Client: The target is an FMN-binding domain-containing protein from Verrucomicrobiales.

Target sequence: MAITFLGSFVSAAEKVYEKPSTFMTRHFGAIPQTQVITLSGTQSKQLKSILGHKYATKKIRYWQANGKAAWILEEKGKSEPITTGIIVKDGKISELKVLVYRESHGWEVTRPFFTKQFVGSSLDGKVLNKKVDGIVGATLSVRALKKLAAVALYLSQETGK

Starting minibinder: SFMEKIFPEADKYAKKLVKKNLSVYNLALEAQKYMEKQFKRIEKYVRKEFSGYSEKEIQEIIAALQEQAKDVHYDKINEYAEELAKRNQ

Backbone model:
Amino acid sequence: MAITFLGSFVSAAEKVYEKPSTFMTRHFGAIPQTQVITLSGTQSKQLKSILGHKYATKKIRYWQANGKAAWILEEKGKSEPITTGIIVKDGKISELKVLVYRESHGWEVTRPFFTKQFVGSSLDGKVLNKKVDGIVGATLSVRALKKLAAVALYLSQETGK
Amino acid sequence: SFMEKIFPEADKYAKKLVKKNLSVYNLALEAQKYMEKQFKRIEKYVRKEFSGYSEKEIQEIIAALQEQAKDVHYDKINEYAEELAKRNQ
């Protein structure tokens, strides 16, 4: 295998802001048993409407305890996936945290001064009920996080039935 | 040293920016403008002080110092913004 191949195998811009396990223990203490939602045809269509593309799988893992649910979801920003942990309680986001960011630009979306804007948001149709200010040079990353927030809210609504 | 000047400057400027009570959009914009200037200062410093190193080594040093300066500035923005929000409760 050429050295260039190994380089493309490992992203040089990847930064882990928090491991998924740390995110889970910080919110739950003991990590709850993994649960899975298998998307119905209707649910798949709704995710497609929120995301603007088909979701890659119809089975999505989640964790819930103490009246809240945790989602670890990915959405492409400009060219690479953004891995994000989202806590939903009572139909509102209580935390949105970028766990892994894989690009050299737009990383400002990972910072609390920006991500705090999602706290207290609820779903209004397929979009958030609160305005989220953007960041110059990070339009696609901002859009990705807004989509993931809406997805987490929708899925929490569906699993809470 | 040079970085001993950069870090306190980044802290002080973060406090100044937060006190302006800007929107998230404008706060981020001003922080970006500030950090672009500091990144250039760091690159010039490293190229002068480490001129005997390979280009790869110089780039790694630049990236590490720029990351540190960025972390200081944005961590302080978050800290001061949180303090301001608590005072408004």

Consultant: All structures and outcomes here are inferred from computational predictions, not measured.

Client: The first step makes E67D and D71E in the binder's third helix. What happens?

Consultant: Both original residues form salt bridges with target K15. The variant is predicted to bind worse, so the starting design remains the running best. E71 keeps its bridge, but the shorter D67 has no stable contact. Reach probably matters here as well as charge, though the two substitutions are not separated.

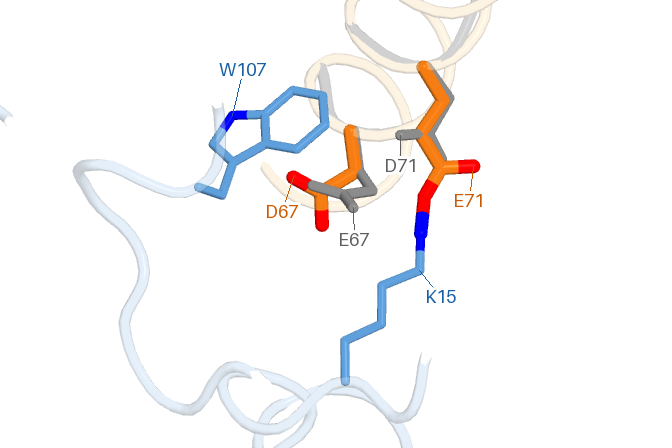
E67D and D71E near target K15 and W107, with the old binder overlaid on the new pose, old side chains gray, new ones orange and target residues blue. Only one of the repeated predictions is pictured each time, with dashes for its possible hydrogen bonds; the text follows the consensus of the predictions, so the two can differ.

Client: What about A28Y and Q32Y in the second helix?

Consultant: A28 sits against target F113 and I135, while Q32 hydrogen bonds to target E108 and the backbone of V136. This pair is predicted to bind far worse, and the binder cannot be placed reliably. Two bulky rings may crowd the interface, and glutamine's hydrogen bonds may be missed.

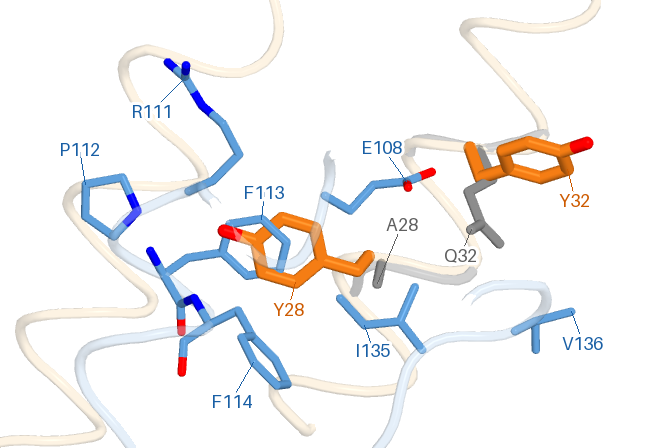
A28Y and Q32Y overlaid on the earlier pose, near target E108, F113, I135 and V136.

Client: And Y74Q, in the third helix?

Consultant: Y74 lies against target W107, E108, R111 and F113. With glutamine, the design is predicted to bind much worse, and no dependable arrangement emerges. Glutamine can hydrogen bond, but it probably cannot replace a broad, flat ring among the target's aromatic side chains.

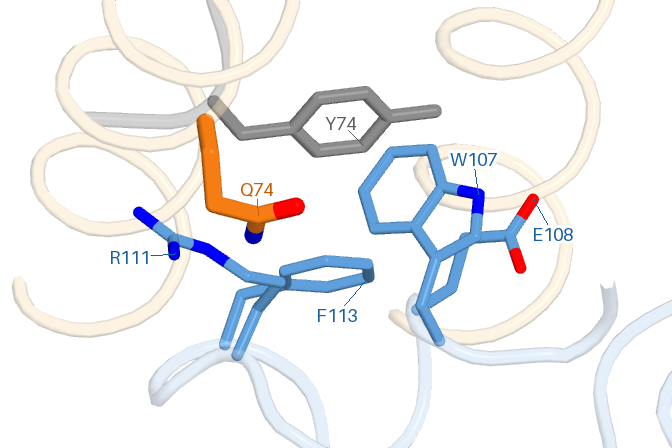
Y74Q overlaid on the earlier pose, among target W107, E108, R111 and F113.

Client: Next come K70R and H73F on the same helix.

Consultant: K70 rests on target W107, close to the like charge of target K15; H73 has no consistent contact. The result is predicted to bind better and becomes the running best. R70 keeps the same neighbors, F73 makes no lasting contact, and binder I77 leaves target F113. Arginine's flat end may suit the tryptophan ring, but neither substitution can be credited alone.

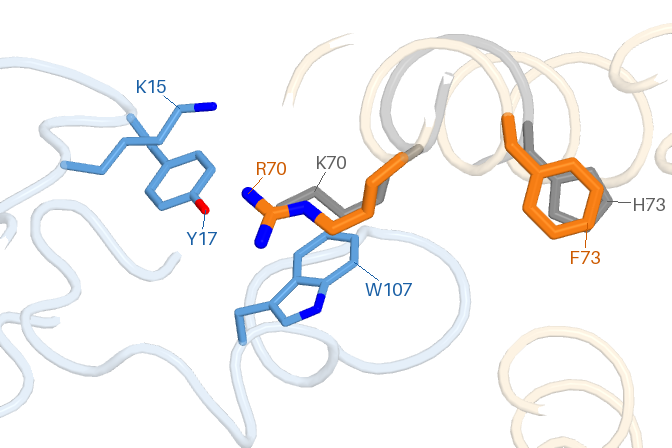
K70R and H73F with target K15, Y17 and W107.

Client: How do Y34F and E36K in the second helix fare, together with V72F in the third?

Consultant: None of the original residues steadily touches the target. The trio is predicted to bind better, and all three carry forward. The new side chains also stay off the target, while binder Y74 loses its packing against target E108 and binder N78 loses its hydrogen bond to target F113. These contacts do not explain the gain.

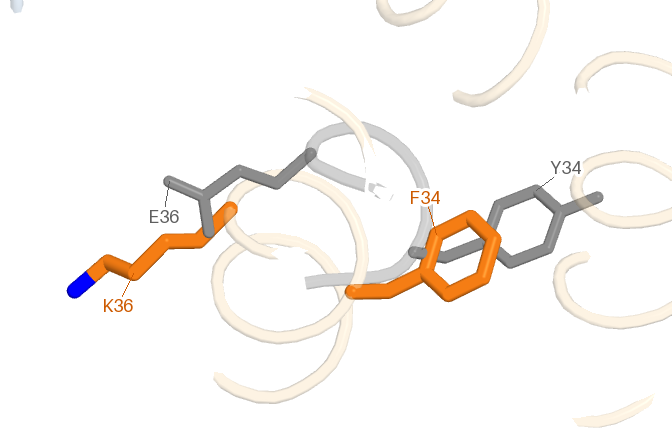
Y34F and E36K, with no target residue close enough to draw.

Client: What does A28L do by itself?

Consultant: It replaces the small methyl group tucked against target F113 and I135. The design is predicted to bind far worse, with no trustworthy placement. Leucine is hydrophobic too, so size is the likely problem: the second helix seems to approach too closely for a larger side chain. That also fits the earlier tyrosine variant.

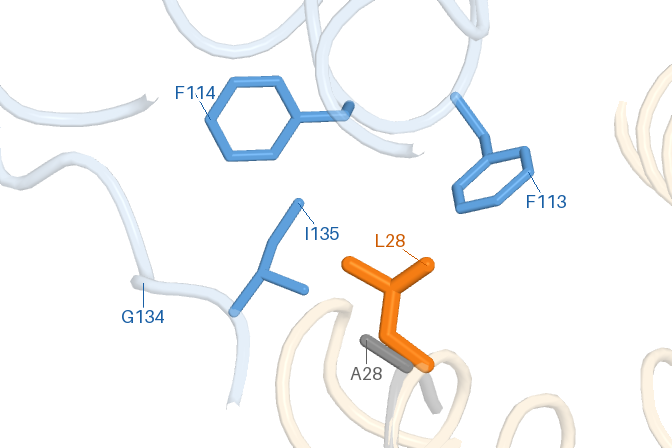
A28L beside target F113, F114, G134 and I135.

Client: And N78D in the third helix?

Consultant: In the running best, N78 only leans on target P112. Aspartate is predicted to bind better and is kept. D78 retains that contact, adds a salt bridge to target R111 and restores the hydrogen bond to the F113 backbone. Binder I77 also returns to F113. The likely advantage is a negative charge beside arginine with almost no change in shape.

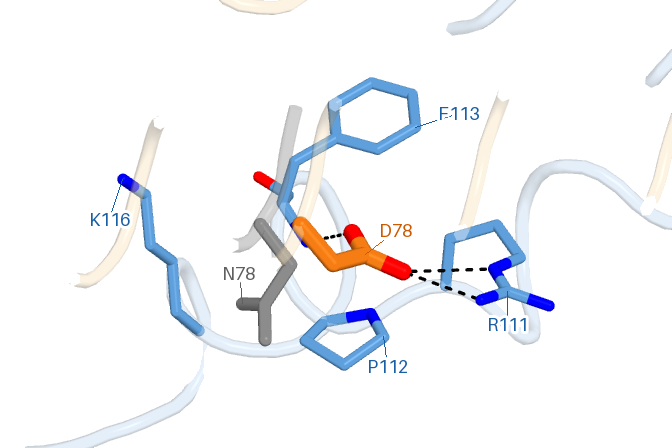
N78D with target R111, P112, F113 and K116.

Client: What happens with V24S in the second helix?

Consultant: V24 nestles among target F113, F114, Q117 and D133, and its backbone hydrogen bonds to D133. The serine variant is predicted to bind worse. S24 touches Q117 and hydrogen bonds to the F113 backbone, but binder Y25 loses its backbone bond to D133, among other shifts. New contacts with target E108 do not make up the difference. A site lined by phenylalanines probably prefers valine's nonpolar surface.

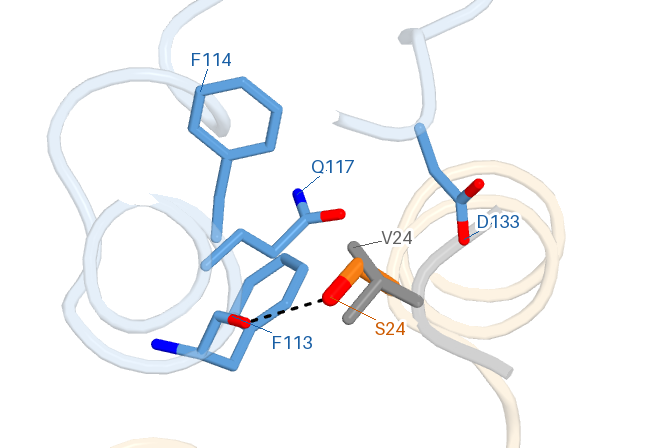
V24S among target F113, F114, Q117 and D133.

Client: The next step is Y74I.

Consultant: The tyrosine again spans target W107, E108, R111 and F113. This variant is predicted to bind far worse. I74 reaches only W107 and R111, and binder V24 and Y25 both lose their backbone bonds to target D133. Taken with Y74Q, this suggests that neither polarity nor hydrophobicity alone replaces tyrosine's reach and flat shape.

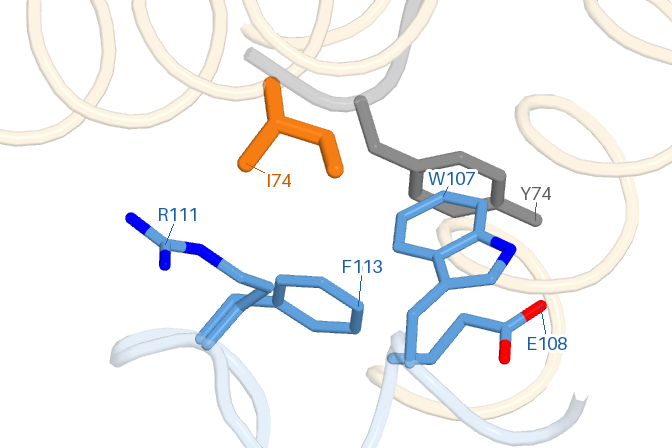
Y74I with target W107, E108, R111 and F113.

Client: What about L27T with A28K?

Consultant: These second-helix neighbors both touch target F113, and A28 also meets target I135. The pair is predicted to bind much worse, leaving the binder's position uncertain. Lysine puts a long, charged chain where leucine already seems too large, although threonine may contribute by offering less nonpolar surface.

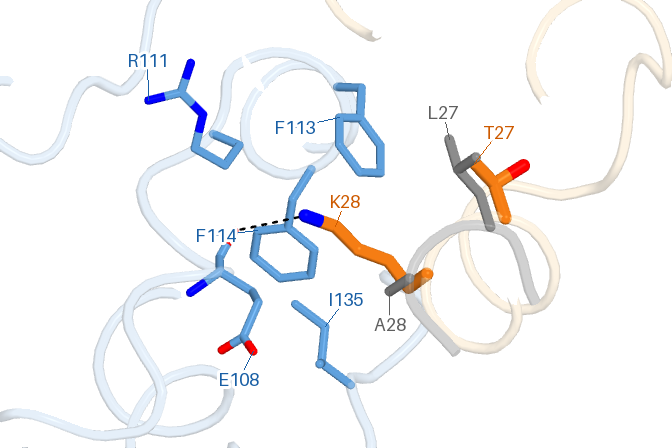
L27T and A28K near target F113, F114 and I135.

Client: And V24L with D78I?

Consultant: V24 fills the site beside target F113 and F114, while D78 engages target R111, P112 and the F113 backbone. Together the substitutions are predicted to bind far worse, and no reliable contacts can be read. Leucine may overfill valine's space, and isoleucine cannot form a salt bridge. Either or both could be responsible.

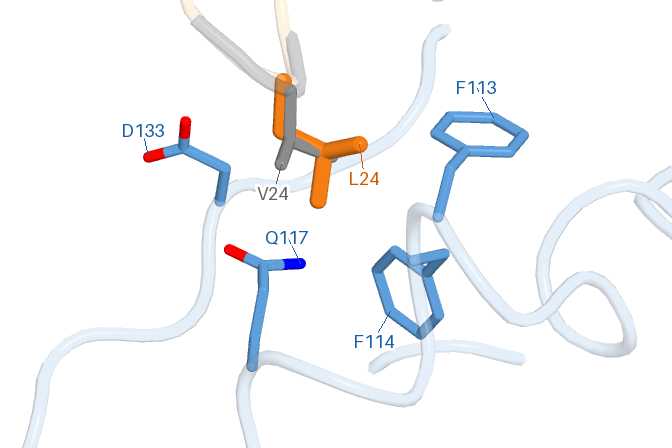
V24L overlaid on the earlier pose, beside target F113, F114, Q117 and D133.

Client: What follows from P8A in the first helix and M35L in the second?

Consultant: Neither original residue has a persistent target contact. The design is predicted to bind about as well as before, so the running best stands. A8 and L35 stay off the target too. Elsewhere, binder Q32 and Y74 gain contacts with target E108, while binder D78 loses its bond to the target backbone.

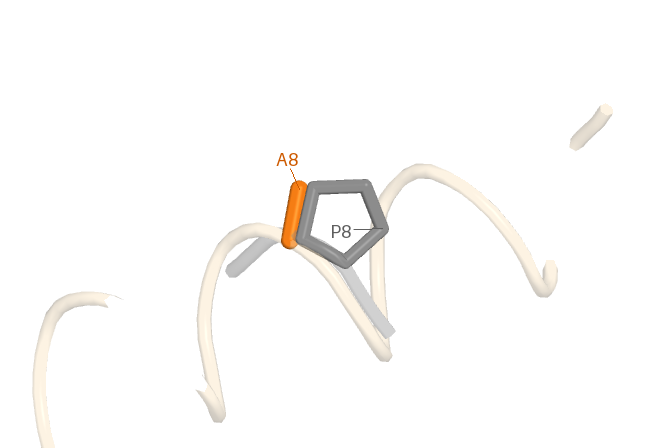
P8A, with no target residue within drawing range.

Client: How about Y25N in the second helix?

Consultant: Y25 lies over target D133 and V136, with a hydrogen bond from its backbone to D133. With asparagine, the binder is predicted to bind worse. N25 only grazes the target loop from D133 to V136, and neighboring V24 loses its own backbone bond. The large ring probably helps seat this part of the helix against the loop.

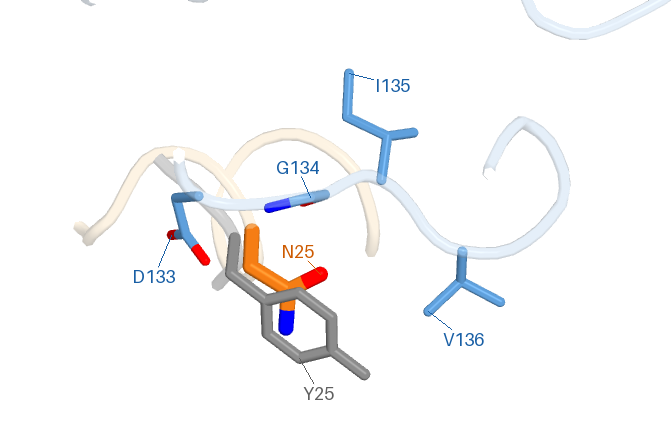
Y25N along target D133, G134, I135 and V136.

Client: Next is V24A with L27I.

Consultant: Both original residues touch target F113, and V24 also reaches F114, Q117 and D133. This combination is predicted to bind worse. I27 still meets F113, but A24 keeps only F113 and Q117, and the backbone bonds to D133 disappear. As with serine, an underfilled site at position 24 is plausible, though L27I may share the cost.

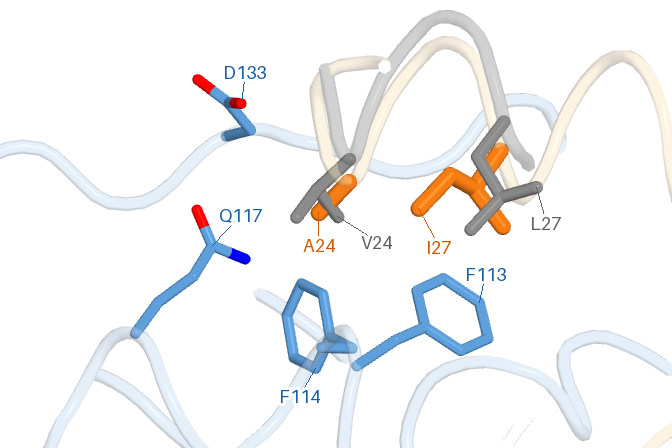
V24A and L27I with target F113, F114, Q117 and D133.

Client: What of V18A in the first helix and A81L in the third?

Consultant: V18 has no regular target contact, and A81 just brushes target K116. The variant is predicted to bind better, making it the running best. A18 stays off the target and L81 only skims target F113. Binder Q32 gains packing against target E108, while binder I77 loses F113. Such small changes do not clearly explain the improvement.

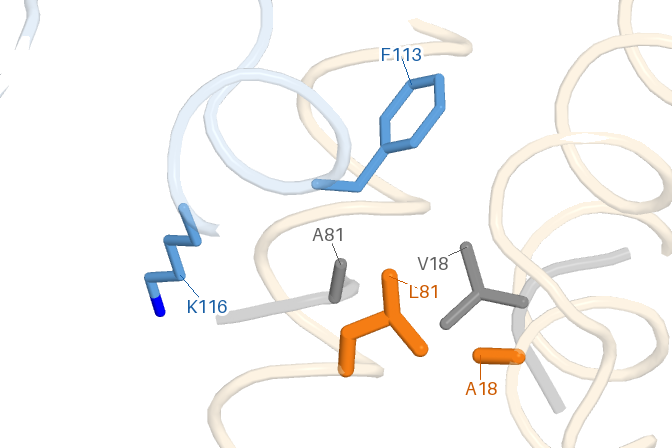
V18A and A81L, shown with target F113 and K116.

Client: Then F39L, D71L and D78E together?

Consultant: F39, in the second helix, rests against target W107. D71 pairs with target K15, and D78 with target R111. The design is predicted to bind worse. The binder shifts: L39 loses W107, L71 scarcely reaches K15, and E78 keeps P112 and the F113 backbone bond without bridging to R111. Binder Y74 also leaves R111. Losing aromatic packing and charge pairing probably hurts, but each substitution's share is unknown.

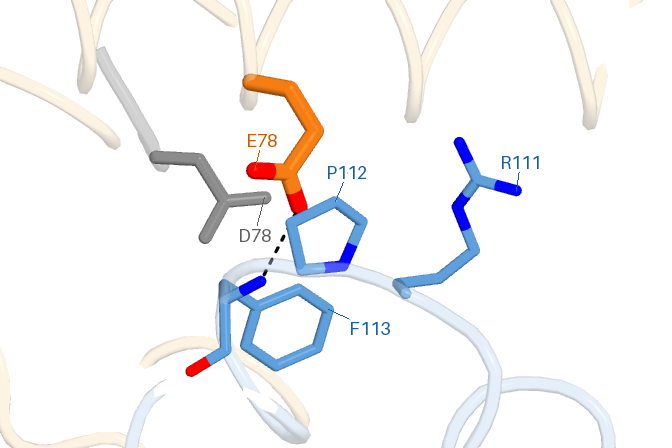
D78E beside target R111, P112 and F113.

Client: How do K56I and E82L, both in the third helix, turn out?

Consultant: Neither charged residue holds a steady contact with the target. The pair is predicted to bind worse. Neither replacement engages the target, and binder D78 adds packing against target F113, so the contacts leave this result unexplained.

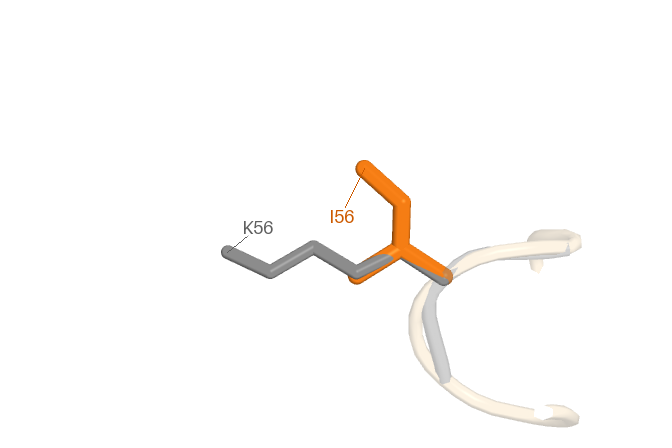
K56I with the old binder overlaid on the new pose and no target residue near enough to draw.

Client: And D78N, restoring the starting residue?

Consultant: D78 bridges to target R111, touches P112 and hydrogen bonds to the F113 backbone. The reversal is predicted to bind worse, so aspartate stays. N78 keeps only P112, and binder Q32 loses its packing against target E108. This mirrors N78D and supports the inference that the negative charge matters.

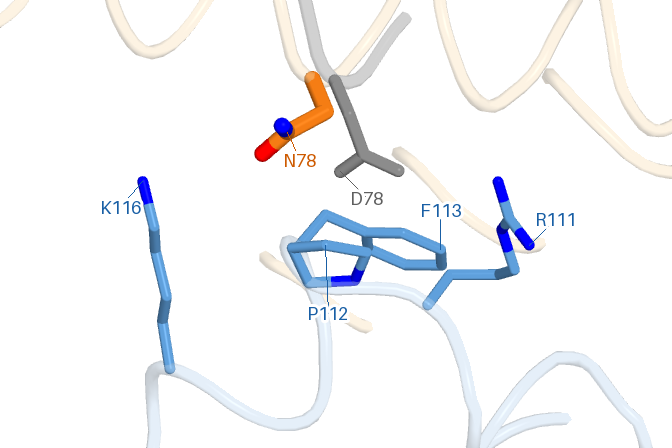
D78N with target R111, P112, F113 and K116.

Client: Which design is best overall?

Consultant: The one carrying V18A, Y34F, E36K, K70R, V72F, H73F, N78D and A81L. It is predicted to bind far better than the start, with a confidently modelled interface. Among its substitutions, only N78D has its effect isolated.

Final sequence: SFMEKIFPEADKYAKKLAKKNLSVYNLALEAQKFMKKQFKRIEKYVRKEFSGYSEKEIQEIIAALQEQARDFFYDKIDEYLEELAKRNQ

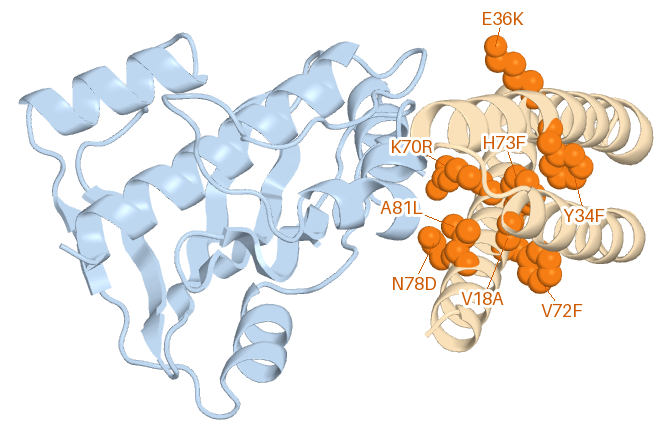
The whole final complex, with the target pale blue, the binder pale orange and side chains that differ from the start as orange spheres.

Client: So what does this target want from a binder?

Consultant: The predictions favor two helices fitted closely around target F113, with charge pairs alongside. On the binder's second helix, that means a compact, branched valine at 24, a large ring at 25 against the target's D133 to V136 loop, and a small alanine at 28. Binder L27, L29 and F39 add nonpolar packing and Q32 adds hydrogen bonds, though none is varied alone.

On the third helix, the predictions favor tyrosine at 74, spanning target W107 and F113, and aspartate at 78, joining binder D75 at target R111. Binder E67 and D71 supply negative charge to target K15, while binder R70 rests on W107.

They argue against enlarging position 28, shrinking position 24 or making it polar, removing the rings at 25 or 74, and neutralizing position 78. Even swaps between acidic residues deserve caution, since a salt bridge needs suitable reach as well as opposite charge.